# Designing a minibinder for probable prefoldin subunit 2

The target is probable prefoldin subunit 2 from Dictyostelia.

Target sequence: MSQQKQQLTENQIIEHYKDLKSQQQQIISRISEFESDVGEYGLVINAIQNLESNRKCFRMVGGVLVERTVGEVLPQIKQNRDGIKEVVKKLDENLSIKTKELNDFVALYKIKITSQ

Starting minibinder: PRLRLRRAGGRGDDPQYIAIYPAPGSDDDDDDELIAEVEEALRTAPPAARRFLRALLRFLRRRRAAR

Co-folded model of the target and the binder:
């Protein structure tokens, strides 16, 4: 009896939808977290960019307190912010791809899955 | 406040902090006042900030003792 493939296909549709939705939500959540970090780096940059370069700062790096100056920290903070902005750009691209995958899957099978 | 504390990235349960010191030789560059400020911040700090604040407090206390 070969009914197994047809019933697994229906179960596979449901599970794949749930998986795509989960992946989409994870990307959205990560973007939100990184955008918050970009904003916080922006606040730090605004707070220190006009201070003298020899002004002392302290950071915790890898669990170790490190004494720095504004002249040392400002380029590092800008580099970190720019790096996170690039990660967000990649995540936005991934979100668009995942959203299209989800919408295409829903269009192909969703005609029957409307309770979501 | 004499120390300006900012969150500067980090993971959700291990945020990174930066503390911006007052100008050297200014009225705000007083070890006892800085220590008092960090001690007060520790009383109200969320758990995520406490590791940083304790490390900063230890540093300030050692610096005061060395003077």

Every structure here is computer-generated, and every effect on binding is predicted from those structures rather than measured.

1. Does P22E/F59A/R63Q improve binding, or is it a liability? It is predicted to be a severe liability. In the starting binder, loop residue Pro22 grazes the target's Arg55, while on the second helix Phe59 rests against target Phe58 and Leu65, and Arg63 sits near the like-charged target Lys56. The variant cannot be placed reliably on the target. Losing the large hydrophobic ring is a plausible cause, though the three replacements cannot be judged separately.

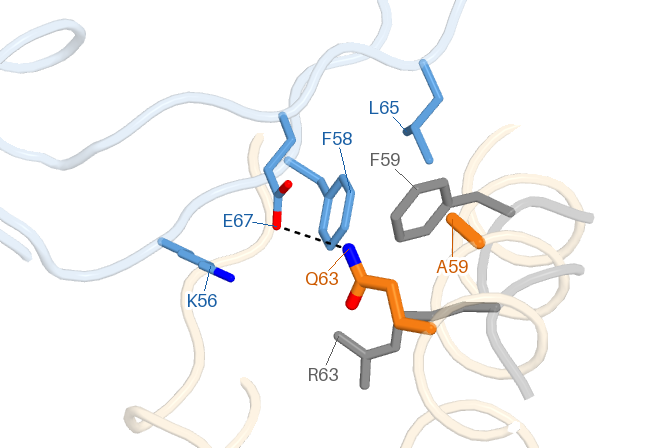
F59A and R63Q near target Lys56, Phe58, Leu65 and Glu67, with old side chains in gray, new ones in orange and target residues in blue. Dashes in these pictures mark polar contacts in a single prediction; only those that persist from model to model count as bonds in the text.

2. Does A23I help or harm? It harms predicted binding. The binder's Ala23 lies in a loop, just brushing target Glu52 and Arg55, and with isoleucine there no dependable bound arrangement emerges. A bulky, branched hydrophobic side chain may fit poorly beside these charged residues.

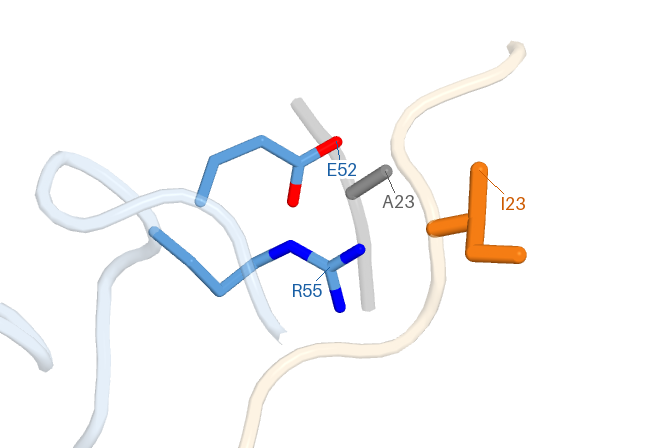
A23I beside target Glu52 and Arg55.

3. Does the I20F variant lose or gain affinity? It gains predicted affinity and becomes the running best. On the binder's second strand, Ile20 leans on target Ile48, whereas phenylalanine also reaches Ala47 and Cys57, probably covering more of this nonpolar patch. Binder Tyr21 loses its backbone hydrogen bond to target Lys56, but binder Ala23 gains one to Arg55, and binder Leu3 and Ala55 now meet target Phe58 and Leu65, respectively.

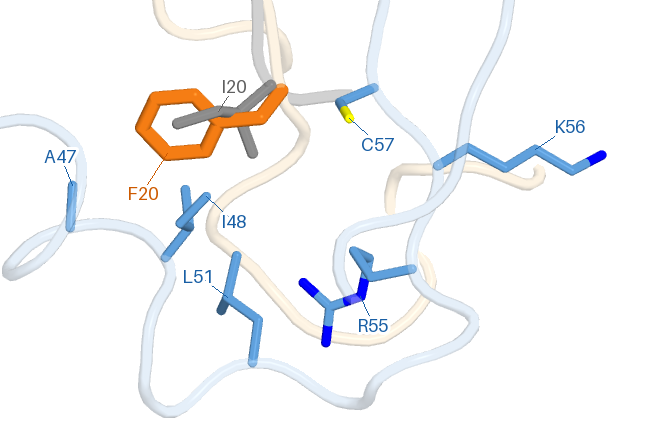
I20F with target Ala47, Ile48, Leu51 and Cys57.

4. With A19G, would the binder hold the target more firmly? No, far less firmly, by the prediction. Ala19, on the binder's second strand, makes a backbone-to-backbone hydrogen bond with target Phe58 and also touches it with its methyl group. The glycine variant finds no convincing position. Glycine could still make that bond, so the likelier problems are the missing methyl and a more flexible strand.

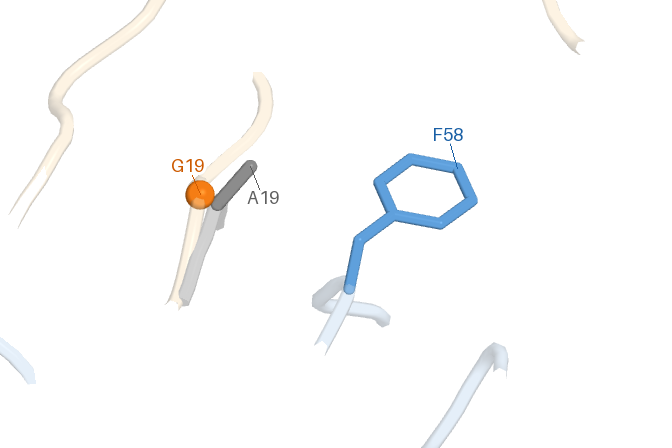
A19G next to target Phe58.

5. What should we expect R7F/R11Q/L56M to do to binding? Probably weaken it greatly. The binder's Arg7, on the first strand, lies against target Glu40, its loop residue Arg11 forms a salt bridge with target Asp37, and its helical Leu56 contacts target Phe58 and Leu65. The altered complex is too uncertain to read. Removing positive charges beside an acidic surface could be costly, but so could disturbing the helix contact.

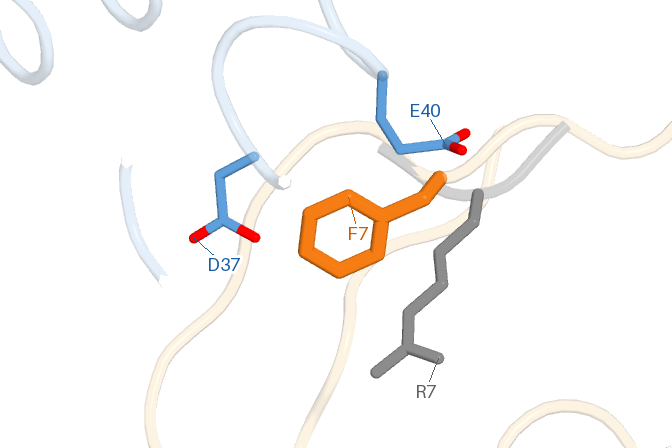
R7F with target Asp37 and Glu40.

6. Which direction does binding move with G9Y? Downward, in the model. Gly9, on the binder's first strand, only skims target Glu40 and Tyr41, while tyrosine settles against Asp37 and Tyr41. The added contact does not explain the decline, although the backbone here may prefer glycine's freedom.

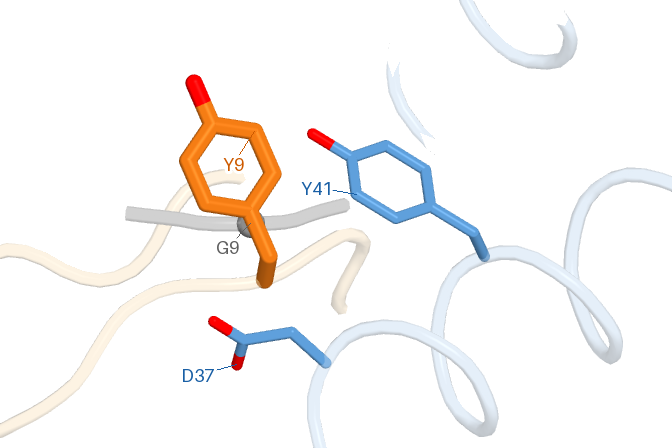
G9Y with target Asp37 and Tyr41.

7. Is I18L an improvement or a liability? It is a predicted improvement, and joins Phe20 in the running best. Ile18, on the binder's second strand, touches target Val44, Cys57, Arg59 and Val73. Leucine keeps Cys57 and Val73 and trades the others for Ile48, while binder Phe59 loses contact with target Glu67. The two side chains are the same size, so leucine's branching, farther from the backbone, probably suits this hydrophobic recess better.

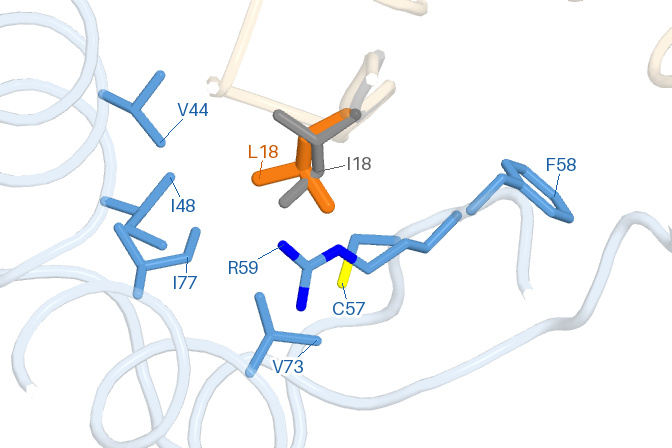
I18L among target Val44, Ile48, Cys57, Arg59 and Val73.

8. Does R11K/P24F/L56A help or harm the binder? The prediction is that it does great harm. Beforehand, binder Arg11 rests on target Phe34 and pairs with Asp37, loop residue Pro24 grazes target Arg55, and Leu56 meets target Phe58 and Leu65. Afterward, the model cannot settle on a complex. Lysine preserves the charge, but alanine gives up much of leucine's hydrophobic surface, which makes L56A a suspect without isolating it.

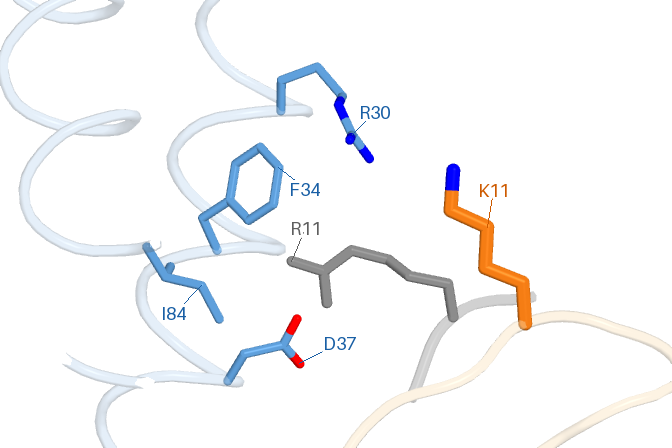
R11K with target Arg30, Phe34 and Asp37.

9. Does R6F lose or gain affinity relative to the running best? It loses a great deal of predicted affinity. Arg6, on the binder's first strand, lies against target Val44, a nonpolar neighbor that might seem to suit phenylalanine. Yet the variant has no trustworthy bound structure, and the contacts do not say why the ring fails in this sequence.

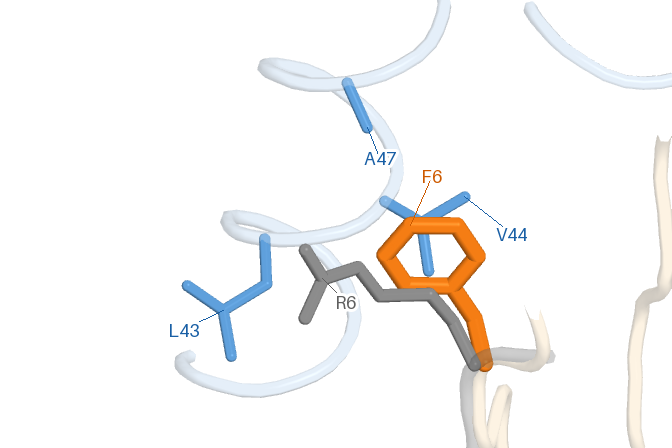
R6F near target Leu43, Val44 and Ala47.

10. Would P22E give a firmer hold? No, the modelled hold is about as firm as before, and the running best stands. The binder's Pro22 brushes target Leu51 and Arg55, and glutamate brushes only Arg55, forming no salt bridge. Binder Tyr21 regains its backbone bond to target Lys56 and binder Pro24 moves against Arg55, with no net benefit. This tolerance suggests that the other replacements drove the loss in trial 1, though the surrounding sequence has since changed.

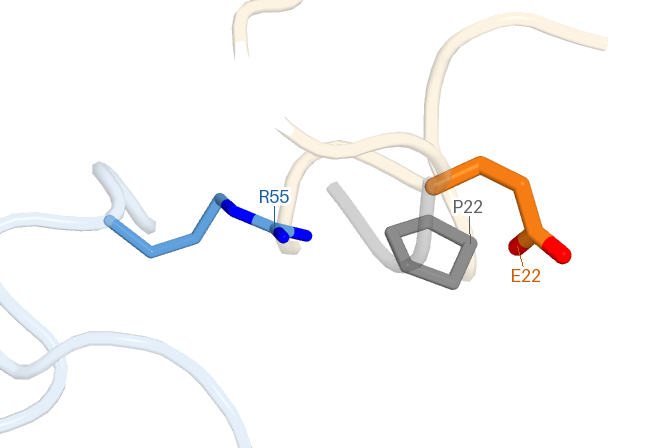
P22E beside target Arg55.

11. What, if anything, would F20L/P24E/L56I do to the strength of binding? We should expect it to weaken sharply. Binder Phe20 spans target Ala47, Ile48, Leu51 and Cys57, but leucine retains only Ile48 and Leu51. Glu24 loses proline's slight touch on target Arg55, while Ile56 keeps leucine's partners, target Phe58 and Leu65. Binder Arg6 and Ala55 also part from target Val44 and Met60, though binder Leu18 and Tyr21 gain contacts. Thinner packing may contribute, but no single replacement can be blamed.

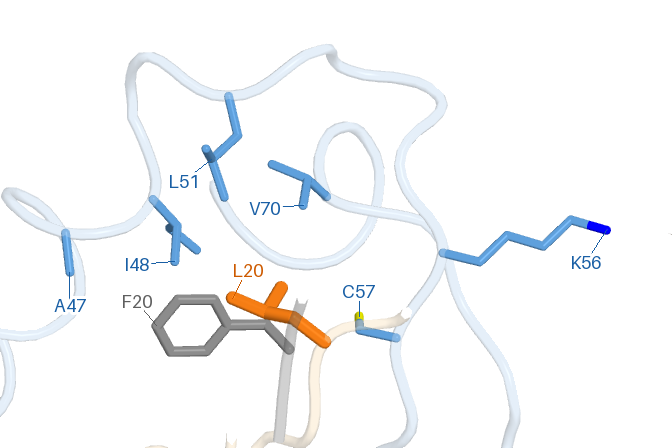
F20L with target Ala47, Ile48, Leu51 and Cys57.

12. Which way does binding move with R6F/F20I/Y21A? Upward, by the computation, and all three replacements are carried forward. Binder Phe6 keeps arginine's contact with target Val44 and adds Ala47, while position 20, isoleucine again, touches only Ile48. In the adjoining loop, Ala21 gives up tyrosine's contact with target Phe58, stays against Lys56, keeps the backbone bond to Arg55 and adds one to Lys56. Binder Leu3 and Leu18 lose target Phe58 and Ile48, respectively. Why might R6F be acceptable now? Phe6 and Phe20 can each reach target Ala47, so the rings may have competed for space in trial 9, although Y21A could also matter.

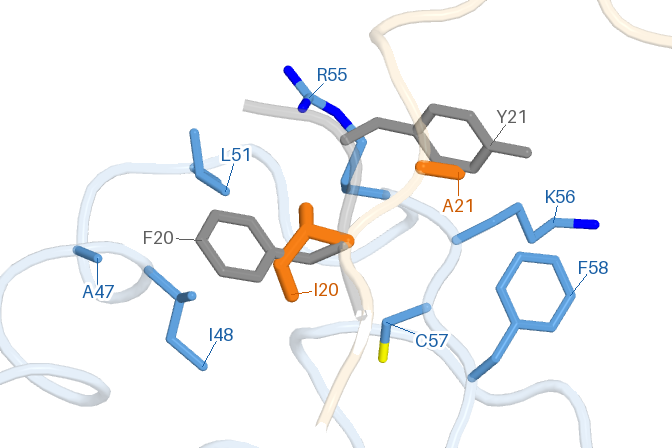
F20I and Y21A with target Ala47, Ile48, Arg55, Lys56 and Phe58.

13. Does S26D/E37D/V38T improve binding, or is it a liability? It improves predicted binding, giving a new running best. Binder position 26 is in a loop and positions 37 and 38 are in the first helix, and none touches the target consistently before or after. Elsewhere, binder Leu34 gains contact with target Phe58, binder Ala19 and Phe52 stop leaning on it, and Phe52 also leaves target Met60. The contacts offer no clear explanation, and the effect may come indirectly through the binder's fold.

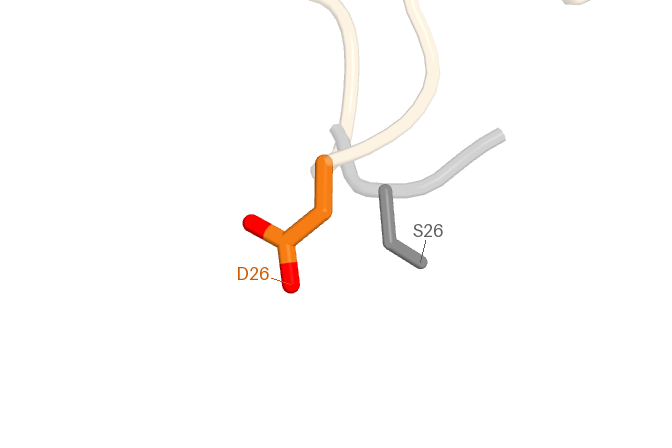
S26D, with no target residue close enough to be drawn.

14. Does G9N/R11K/A19M help or harm? It harms modelled binding badly. Binder Gly9 grazes target Tyr41, whereas asparagine grazes Glu40, and Lys11 loses arginine's faint contact with target Glu33. Met19 preserves alanine's backbone bond to target Phe58, and binder Phe52 regains target Met60. Such small shifts do not account for so large a drop.

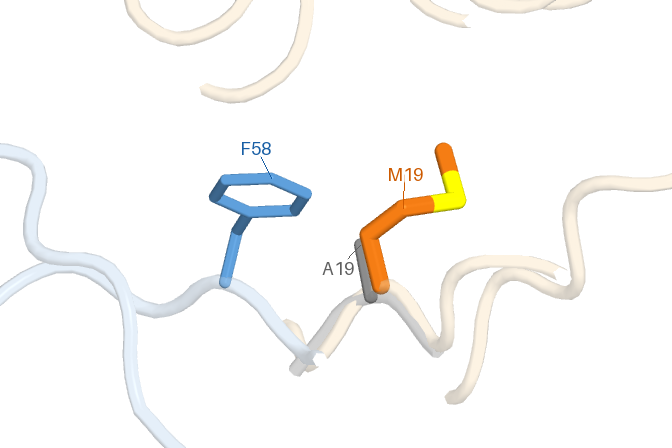
A19M next to target Phe58.

15. Is affinity lost or gained with L18V/A19Q/F59Y? Much is lost, the model predicts. Binder Leu18 reaches target Cys57 and Val73, but the shorter valine meets only Arg59. Gln19 keeps the backbone bond to target Phe58 and also rests against it, while Tyr59 retains target Phe58 and Leu65 and adds a hydrogen bond to Glu67. Binder Phe6, Ala8 and Phe52 gain contacts too. Withdrawing from the hydrophobic recess may outweigh these additions, though L18V is not tested alone.

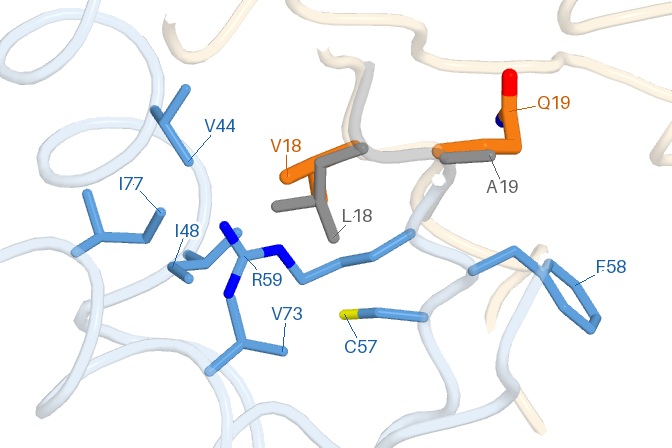
L18V and A19Q with target Cys57, Phe58, Arg59 and Val73.

16. With R7M/Q16R/F52L, would the binder grip more firmly? No, its predicted grip is weaker. Binder Met7 lies against target Glu40 as arginine does, but without the complementary charge. On the second strand, Gln16 brushes target Met60, whereas Arg16 brushes the like-charged Arg59. On the second helix, replacing Phe52 with leucine keeps target Arg59 but exchanges Leu65 for Met60. Binder Leu60 loses target Phe58, while binder Arg11 and Leu18 gain contacts. Poorer charge matching and looser helix packing are both possible causes.

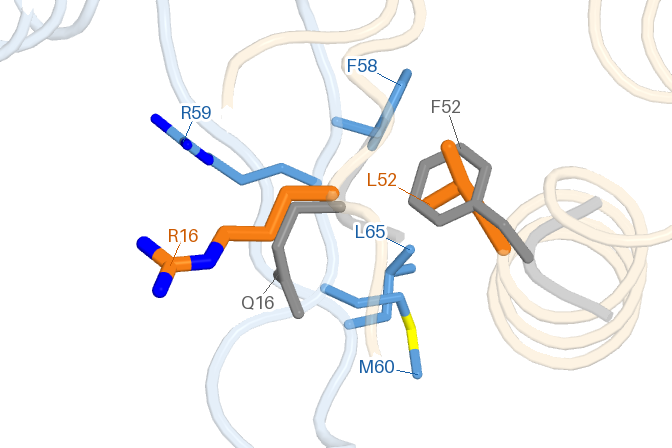
F52L and Q16R with target Phe58, Arg59, Met60 and Leu65.

17. Where does binding go with F59M? Nowhere, as the prediction stays about flat, and the binder keeps Phe59. Methionine contacts the same target residues, Phe58 and Leu65, and binder Ala55 also comes against Leu65. This position seems to call for hydrophobic bulk more than for an aromatic ring.

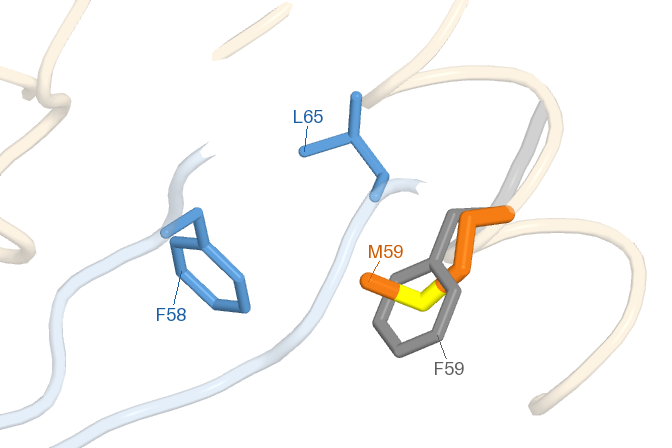
F59M with target Phe58 and Leu65.

The best design overall comes from trial 13 and is predicted to bind far better than the start, with a confidently modelled interface. It carries R6F/I18L/Y21A/S26D/E37D/V38T, with position 20 back at its original isoleucine.

Final minibinder: PRLRLFRAGGRGDDPQYLAIAPAPGDDDDDDDELIADTEEALRTAPPAARRFLRALLRFLRRRRAAR

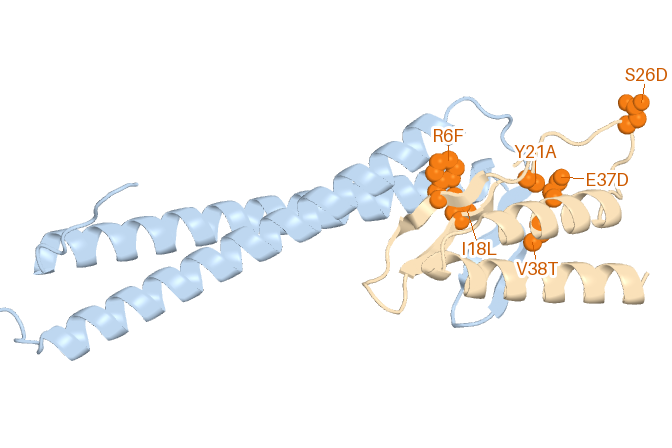
The final complex, with the target in pale blue, the binder in pale orange and side chains that differ from the start as orange spheres.

So what does this target want from a binder? The predictions favor backbone hydrogen bonds along its strand edge, from binder Ala19 to target Phe58 and from binder Ala21 to target Arg55 and Lys56. Beside these, they favor well-fitted hydrophobic side chains: binder Leu18 against target Cys57 and Val73, Ile20 against Ile48, and Phe6 against Val44 and Ala47. Phenylalanine does well at position 20 with Arg6, or at position 6 with Ile20 and Ala21, but poorly at both together.

The predictions also favor covering target Phe58 and Leu65 with large nonpolar residues, supplied by binder Leu34, Phe52, Leu56, Phe59 and Leu60, with methionine an acceptable alternative at 59. Binder Arg7 beside target Glu40 and binder Arg63, salt-bridged to target Glu67, offer complementary charge, though neither is tested alone.

The clearest things to avoid in the binder are glycine at 19, tyrosine at 9 and isoleucine at 23. Shrinking its hydrophobic residues at 18, 52, 56 or 59 also looks risky, on evidence from combined replacements only. Throughout, the predictions reward side chains that fit together, and an added contact is no guarantee of a better design.